Interviewer: What surface of the target does the binder cover?

Designer: Mostly a face of beta strands and their connecting loops on the bacterial ATP synthase epsilon chain, plus part of a neighbouring helix. All structures and binding changes here are computed predictions, not measurements.

Interviewer: The target sequence is: MLTLEIVTPEGKAYTKEVEDVVLPTAEGEIDILPGHQPLITVIEAGEVQAGTGSGREFLAVDKGFARVLGDAVSVLTEGAIDVAEIDLSQVEEAQKRAEEALERAKNEKMDPAEIEKLEAVARFAIAQQLVKKRR

And the starting minibinder, 75 residues long, is: MVLEKLKELLLYIDEFYDENGNLTAEFMKLFSEIGKELYEEAENGEVDDPETKEEIKELAKFMLRFVERWDERNQ

Computed backbone of the complex, before any changes:
């Protein structure tokens, strides 16, 4: 069994003992099983899968890191949500608001840090929609 | 050198949780310091490949943004 923890700036979003973890990397999906060698990798915004005794669980994650050491898997990401909890209407609205704010930024001098925050919101909203529609 | 610091910090991330299961301010300080160093090394030509340079800069930006969000939540 692996212990999967998904950590955001706000705290641990997910903690569970699982049979395997599929991670979204720049080189594709990688399946982590018990006994995997130590690994540090960058993850892309996309889907984390966890194999449980009752089936597979799916989470949408933003860009970040994954660490594998022993039977511990940690994902450090800006955002994470269980796919079952995604509300497409709310996510589509969040994307629309972020994109409208970015469009207004073209006509105003907005702080670059604020632009990056809006871009991150839009990126994660898109990732959530893609993962939810696939499941 | 800086990438090794990042790998070591992340590999042993379990040592940086408080009693409530939250990442500590010590982790965030180290994470942001490494992020700043990564960005500076990418900018100053320590990395020859332009594509790799941009990837490292994006990684550094993620690290700094992560700490900034953590800091805002703990105000």
């Amino acid at each position: 069994m692996l212990t999967l923890e998904i950590v955001t700036p706000e705290g641990k979003a997910y903690t569970k003992e699982v049979e395997d973890v599929v991670l979204p990397t720049a080189e594709g999906e990688i399946d982590i099983l018990p006994g995997h060698q130590p690994l540090i990798t960058v993850i892309e915004a996309g889907e984390v899968q966890a194999g449980t005794g009752s089936g597979r669980e799916f989470l949408a994650v933003d860009k970040g890191f994954a660490r594998v050491l022993g039977d511990a898997v940690s994902v450090l990401t800006e955002g994470a949500i269980d796919v079952a909890e995604i509300d497409l209407s709310q996510v589509e609205e969040a994307q629309k608001r972020a994109e409208e704010a970015l469009e207004r930024a073209k006509n105003e001098k907005m702080d670059p840090a604020e632009i990056e925050k809006l871009e991150a919101v839009a990126r994660f909203a898109i990732a959530q929609q893609l993962v939810k529609k696939r499941r | 050198m800086v990438l090794e610091k990042l790998k070591e910090l992340l590999l042993y991330i379990d040592e940086f949780y408080d009693e409530n299961g939250n990442l500590t301010a010590e982790f965030m300080k180290l994470f942001s310091e490494i992020g700043k160093e990564l960005y500076e090394e990418a900018e100053n030509g320590e990395v020859d490949d332009p594509e790799t340079k941009e990837e490292i800069k994006e990684l550094a930006k993620f690290m700094l943004r992560f700490v900034e969000r953590w800091d805002e939540r703990n105000q």

How do they meet?

Designer: The binder's three helices lie against the target's hydrophobic V7, P9, I40, F65, L69 and L76, with charged target residues such as R67, E78 and K117 around them. Each design is built on, and compared with, the best so far, called the reference.

Interviewer: What comes of L to M at position 11, E to D at 68 and R to E at 73?

Designer: The set is predicted to be neutral, so the reference stays. In the first helix, M11 keeps leucine's contacts with target I40, L69 and R67 and also reaches P38. In the third, the shorter D68 loses the salt bridge to target K117, and E73 puts a like charge beside target E10. The changes may offset one another or simply matter little.

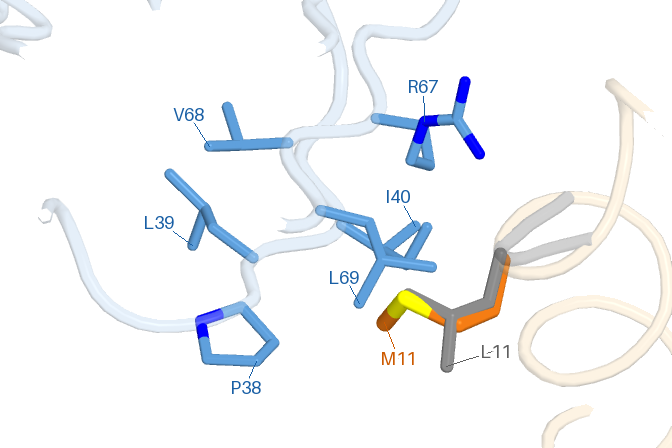
L to M at position 11 near target P38, I40, R67 and L69, with the old side chain gray, the new one orange and target residues blue. Only one of the repeated predictions is pictured each time, with dashes for its possible hydrogen bonds; the text goes by what most predictions agree on, which may be fewer bonds.

Interviewer: And L to I at position 6, E to Y at 72 and R to Q at 73?

Designer: That design ranks about level and is not kept. I6, in the first helix, still meets target F65, and Q73 still meets target E10. Y72 gives up the salt bridge to target K117, which suggests that this bridge is dispensable.

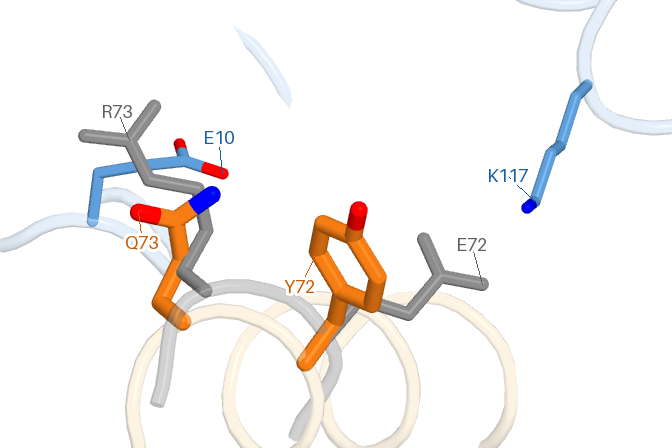
R to Q at position 73 and E to Y at 72, with target E10 and K117.

Interviewer: How about L to R at position 6, L to P at 11 and E to Q at 72?

Designer: They are expected to hurt badly. R6 leaves target F65, P11 loses the packing with target I40 and the backbone hydrogen bond to R67, and Q72 only grazes target K117. A charge in a hydrophobic site and a helix-disrupting proline are both plausible causes.

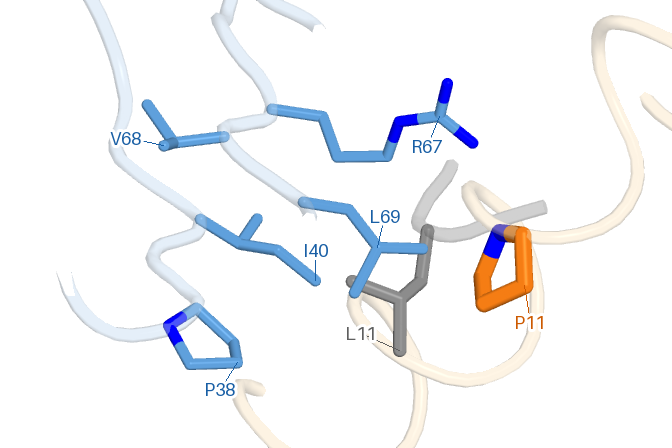
L to P at position 11, with target I40, R67 and L69.

Interviewer: What about L to I at position 11 with F to W at 66?

Designer: The pair ranks worse. I11 retains leucine's partners. In the third helix, F66 lies against target T8, P9, L76 and T77; tryptophan extends to V7 and E78 and hydrogen-bonds to the T77 backbone. Yet binder K7 loses target I40 and binder F31 loses target L76, so the larger ring may disturb the surrounding fit.

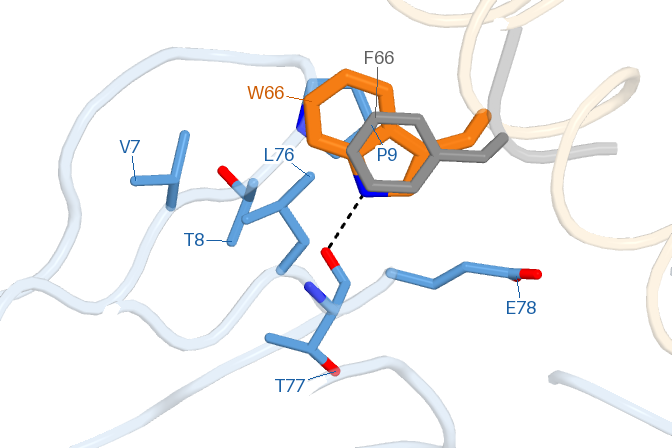
F to W at position 66, with target V7, T8, P9, L76, T77 and E78.

Interviewer: Suppose we take R to W at position 65, F to I at 66 and R to T at 69.

Designer: That is predicted to be severely damaging, and the binder can no longer be placed reliably. The substitutions remove the ring at 66, R65's salt bridges to target E78 and E116, and R69's to target E10. This stretch of the third helix probably acts as an anchor, though the losses can't be separated.

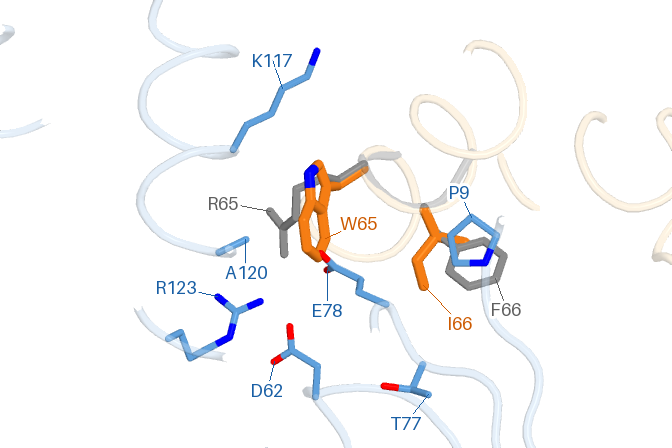
R to W at position 65 and F to I at 66, laid onto the earlier design's pose, near target P9, T77, E78 and K117.

Interviewer: And L to M at position 11, R to K at 69 and E to K at 72?

Designer: These are predicted to be tolerated, without displacing the reference. M11 again adds target P38. K69 stays against target P9 but trades arginine's salt bridge to E10 for one to E78. K72 faces a like charge in target K117, again suggesting that position 72 is forgiving.

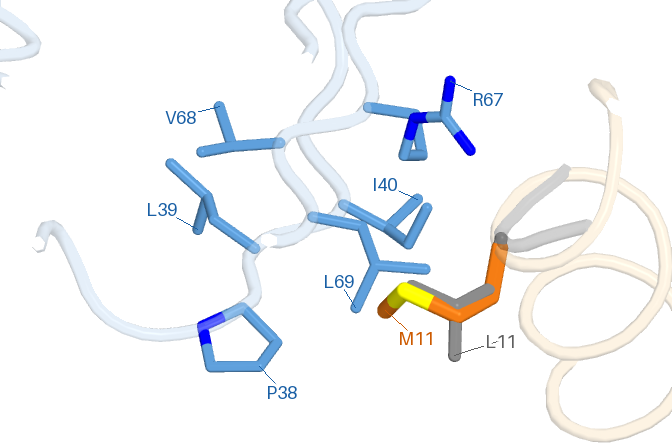
L to M at position 11, with target P38, I40, R67 and L69.

Interviewer: How do F to I at position 27 and F to L at 62 fare?

Designer: They rank far worse. In the second helix, I27 loses phenylalanine's contact with target L76. In the third, L62 still meets target G64, F65 and E78 and adds K63. A flat ring may cover glycine better than leucine does, or the two smaller residues may loosen the binder's own packing.

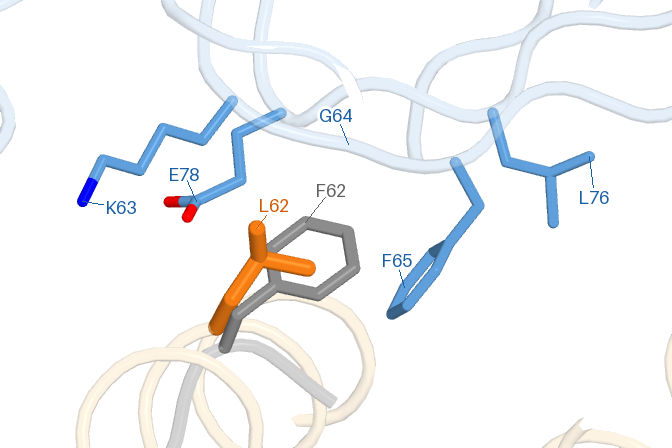
F to L at position 62, with target K63, G64, F65 and E78.

Interviewer: What follows from L to M at position 10, D to E at 14 and E to S at 72?

Designer: The combination is computed to be strongly unfavorable. In the first helix, M10 keeps target F65 but shifts from I40 toward R67 and L76, while E14 preserves the salt bridge to target R67. S72 loses target K117, and binder M63 loses target F65. Since earlier changes at 72 are tolerated, altered packing around the first helix seems the likelier cause.

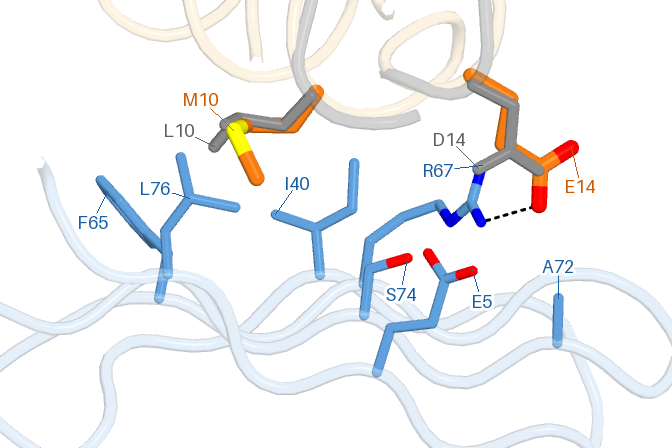
L to M at position 10 and D to E at 14, with target E5, I40, F65, R67 and L76.

Interviewer: Consider M to S at position 1, Y to F at 17 and K to Y at 61.

Designer: Together they are expected to help, and this becomes the reference. Position 1 has no lasting target contact either way. F17, in a loop, keeps target K12 and adds V7, a hydrophobic partner suited to a ring without a hydroxyl. In the third helix, K61 only brushes target E116, whereas Y61 rests against both A113 and E116 on the target's helix. Either ring could contribute.

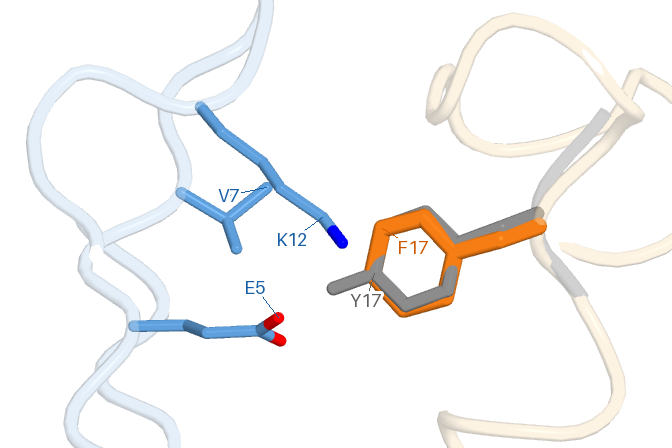
Y to F at position 17, with target E5, V7 and K12.

Interviewer: What about N to V at position 22 with R to K at 69?

Designer: The pair is predicted to be beneficial, and both substitutions carry forward into a new reference. V22 only skims target P9, E10 and G11, but its loop neighbour G21 gains a backbone hydrogen bond with target K12, so the loop may sit better. K69 lies against target P9 and E78 without arginine's salt bridge to E10. Binder F27 also loses target L76, so that contact appears optional.

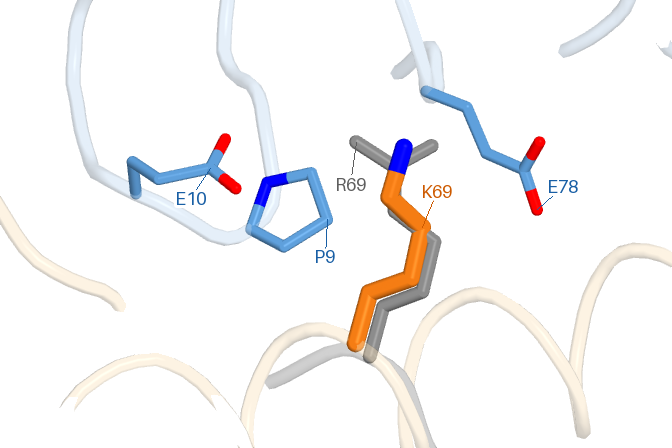
R to K at position 69, with target P9, E10 and E78.

Interviewer: And Y to F at position 61 with F to W at 66?

Designer: That design ranks worse. F61 keeps tyrosine's partners and adds target P112. W66 again reaches target V7 and bonds to the T77 backbone, and again binder F31 loses target L76. The repetition points toward tryptophan being too bulky here, although it never appears alone.

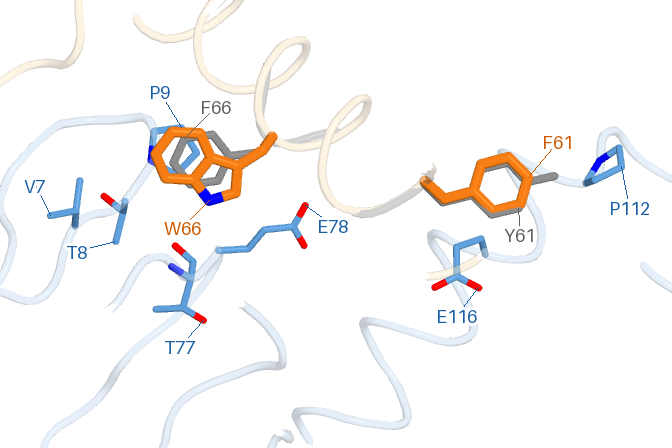
F to W at position 66 and Y to F at 61, with target P9, T77, E78, P112 and E116.

Interviewer: What happens with L to M at position 6 and K to D at 7?

Designer: They are computed to be unfavorable. M6 still meets target F65, but D7 leaves target I40 for L69 and a salt bridge with R67. Binder L10 and L11 lose I40 too, and L11's backbone bond to R67 goes. The new charge pair may draw the first helix off its hydrophobic seat.

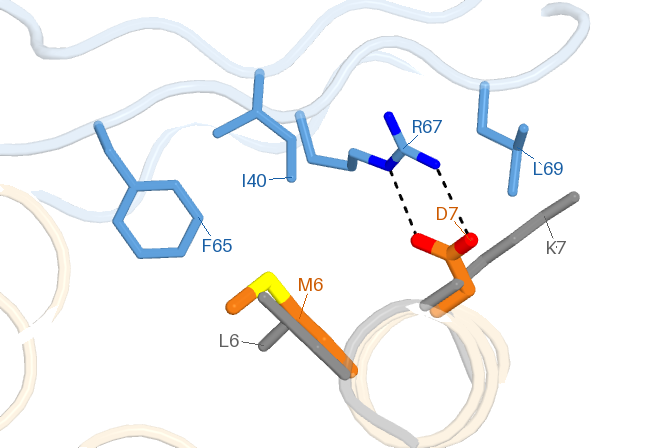
K to D at position 7 and L to M at 6, with the old binder laid onto the new pose, near target I40, F65, R67 and L69.

Interviewer: How about K to R at position 7, D to Q at 14 and K to F at 69?

Designer: This set is expected to hurt. R7 makes only slight contact with target I40. Uncharged Q14 hydrogen-bonds to target E5 and S74, removing the like-charge pairing with E5 but also the salt bridge to R67, perhaps a poor trade. F69 keeps lysine's partners, target P9 and E78, without offering the glutamate a positive charge.

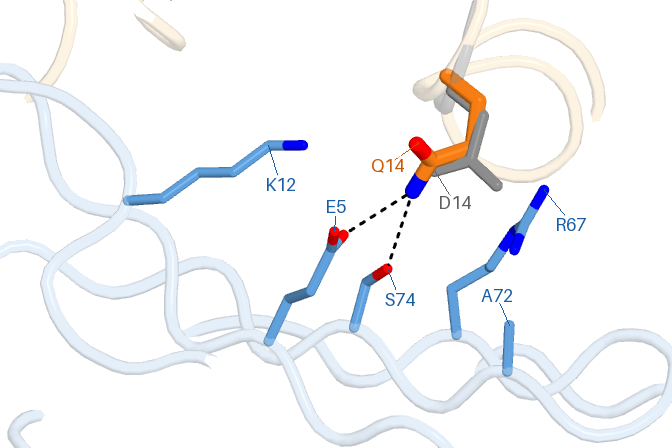
D to Q at position 14, with target E5, R67 and S74.

Interviewer: And V to N at position 22 with Y to K at 61?

Designer: Restoring these starting residues ranks worse. K61 forms a salt bridge with target E116 but loses A113, and with N22 back, binder G21 loses its bond to target K12. This supports the value of at least one of V22 and Y61.

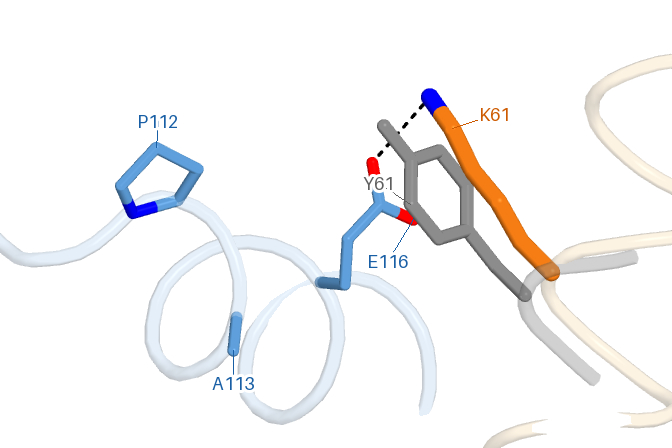
Y to K at position 61, with target P112, A113 and E116.

Interviewer: What of L to Y at position 6, L to D at 11 and F to I at 31?

Designer: They are predicted to be highly deleterious. Y6 reaches target I40 as well as F65, but D11 exchanges packing with target I40 and L69 for a salt bridge to R67, which binder D14 loses. In the second helix, I31 loses target F65 and L76. The new charge pair seems a poor replacement for so much hydrophobic contact.

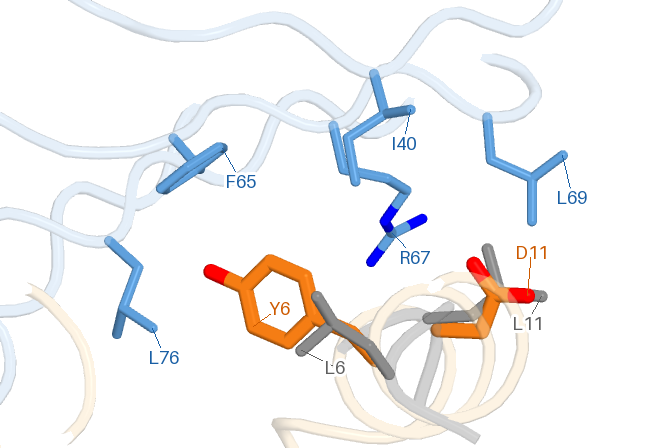
L to D at position 11 and L to Y at 6, with the old binder laid onto the new pose, near target I40, F65, R67 and L69.

Interviewer: What do Y to V at position 61 and K to F at 69 do?

Designer: They are computed to be unfavorable. The smaller V61 touches target E116 but no longer A113, and F69 again meets target P9 and E78 with no charge to offer. Either loss could be responsible.

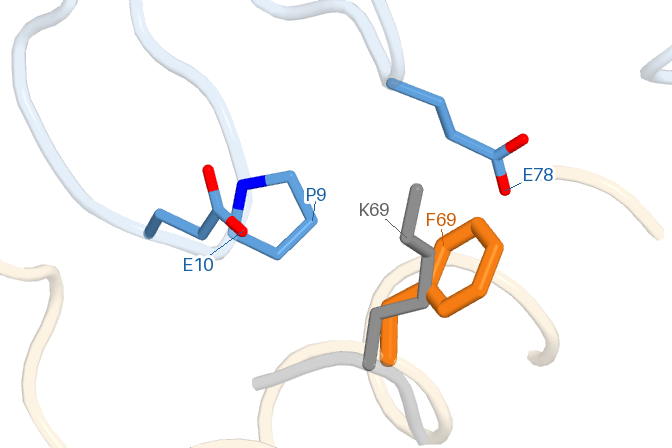
K to F at position 69, with target P9, E10 and E78.

Interviewer: And Y to S at position 12 with M to A at 28?

Designer: Those are predicted to be neutral, and the reference stands. Y12, in the first helix, only grazes target L69, and S12 loses even that. Position 28, in the second, has no lasting target contact as either residue. Both seem peripheral to the interface.

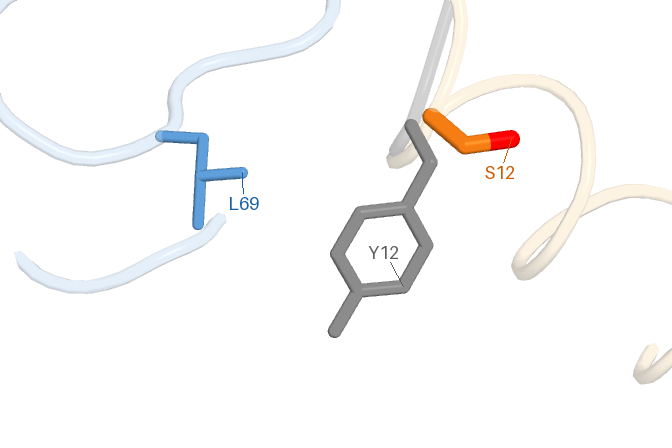
Y to S at position 12, with target L69.

Interviewer: How do I to Q at position 13 and F to Q at 66 turn out?

Designer: They rank far worse, and the binder's placement becomes uncertain. I13, in the first helix, lightly touches target R67, S74 and L76, while F66 lies against target T8, P9, L76, T77 and E78. Replacing that ring with a polar chain is the likelier cause, though Q13 could also unsettle the fold.

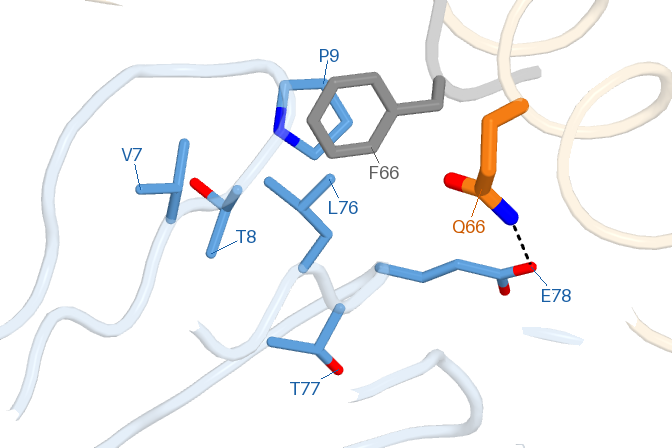
F to Q at position 66, with target P9, L76, T77 and E78.

Interviewer: Which design is best overall?

Designer: The one carrying M to S at position 1, Y to F at 17, N to V at 22, K to Y at 61 and R to K at 69. It ranks better than the start, with a confidently predicted interface.

Its sequence is: SVLEKLKELLLYIDEFFDENGVLTAEFMKLFSEIGKELYEEAENGEVDDPETKEEIKELAYFMLRFVEKWDERNQ

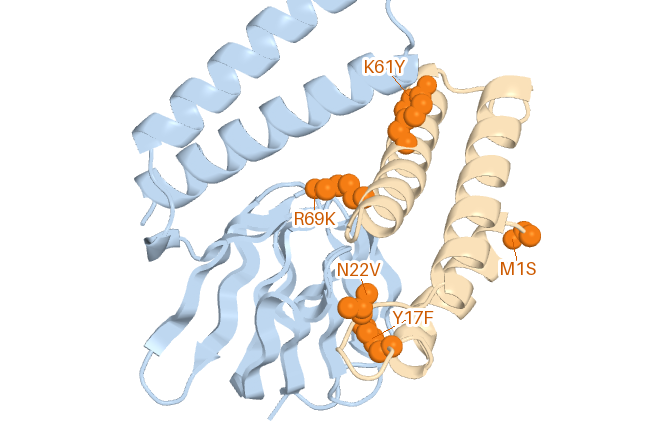
The final complex, target pale blue and binder pale orange, with side chains that differ from the start as orange spheres.

Interviewer: So what does this target want from a binder?

Designer: The predictions favor a closely fitted hydrophobic centre, though grouped substitutions make each preference an inference. Binder L6, L10 and L11 cover target F65, I40 and L69, with isoleucine tolerated at 6 and methionine at 11. Phenylalanines at binder positions 31, 62 and 66 cover the surface from target F65 across L76 to P9.

Around that centre, they favor binder F17 by target V7, V22 in the loop, Y61 against the target's helix, D14 paired with target R67, and positive side chains at binder positions 65 and 69 near target E78. Binder positions 12, 28, 72 and 73 look permissive.

They argue against charges or proline among the first helix's leucines, shrinking the central rings, enlarging binder F66 to tryptophan, and buying a salt bridge at the expense of hydrophobic packing.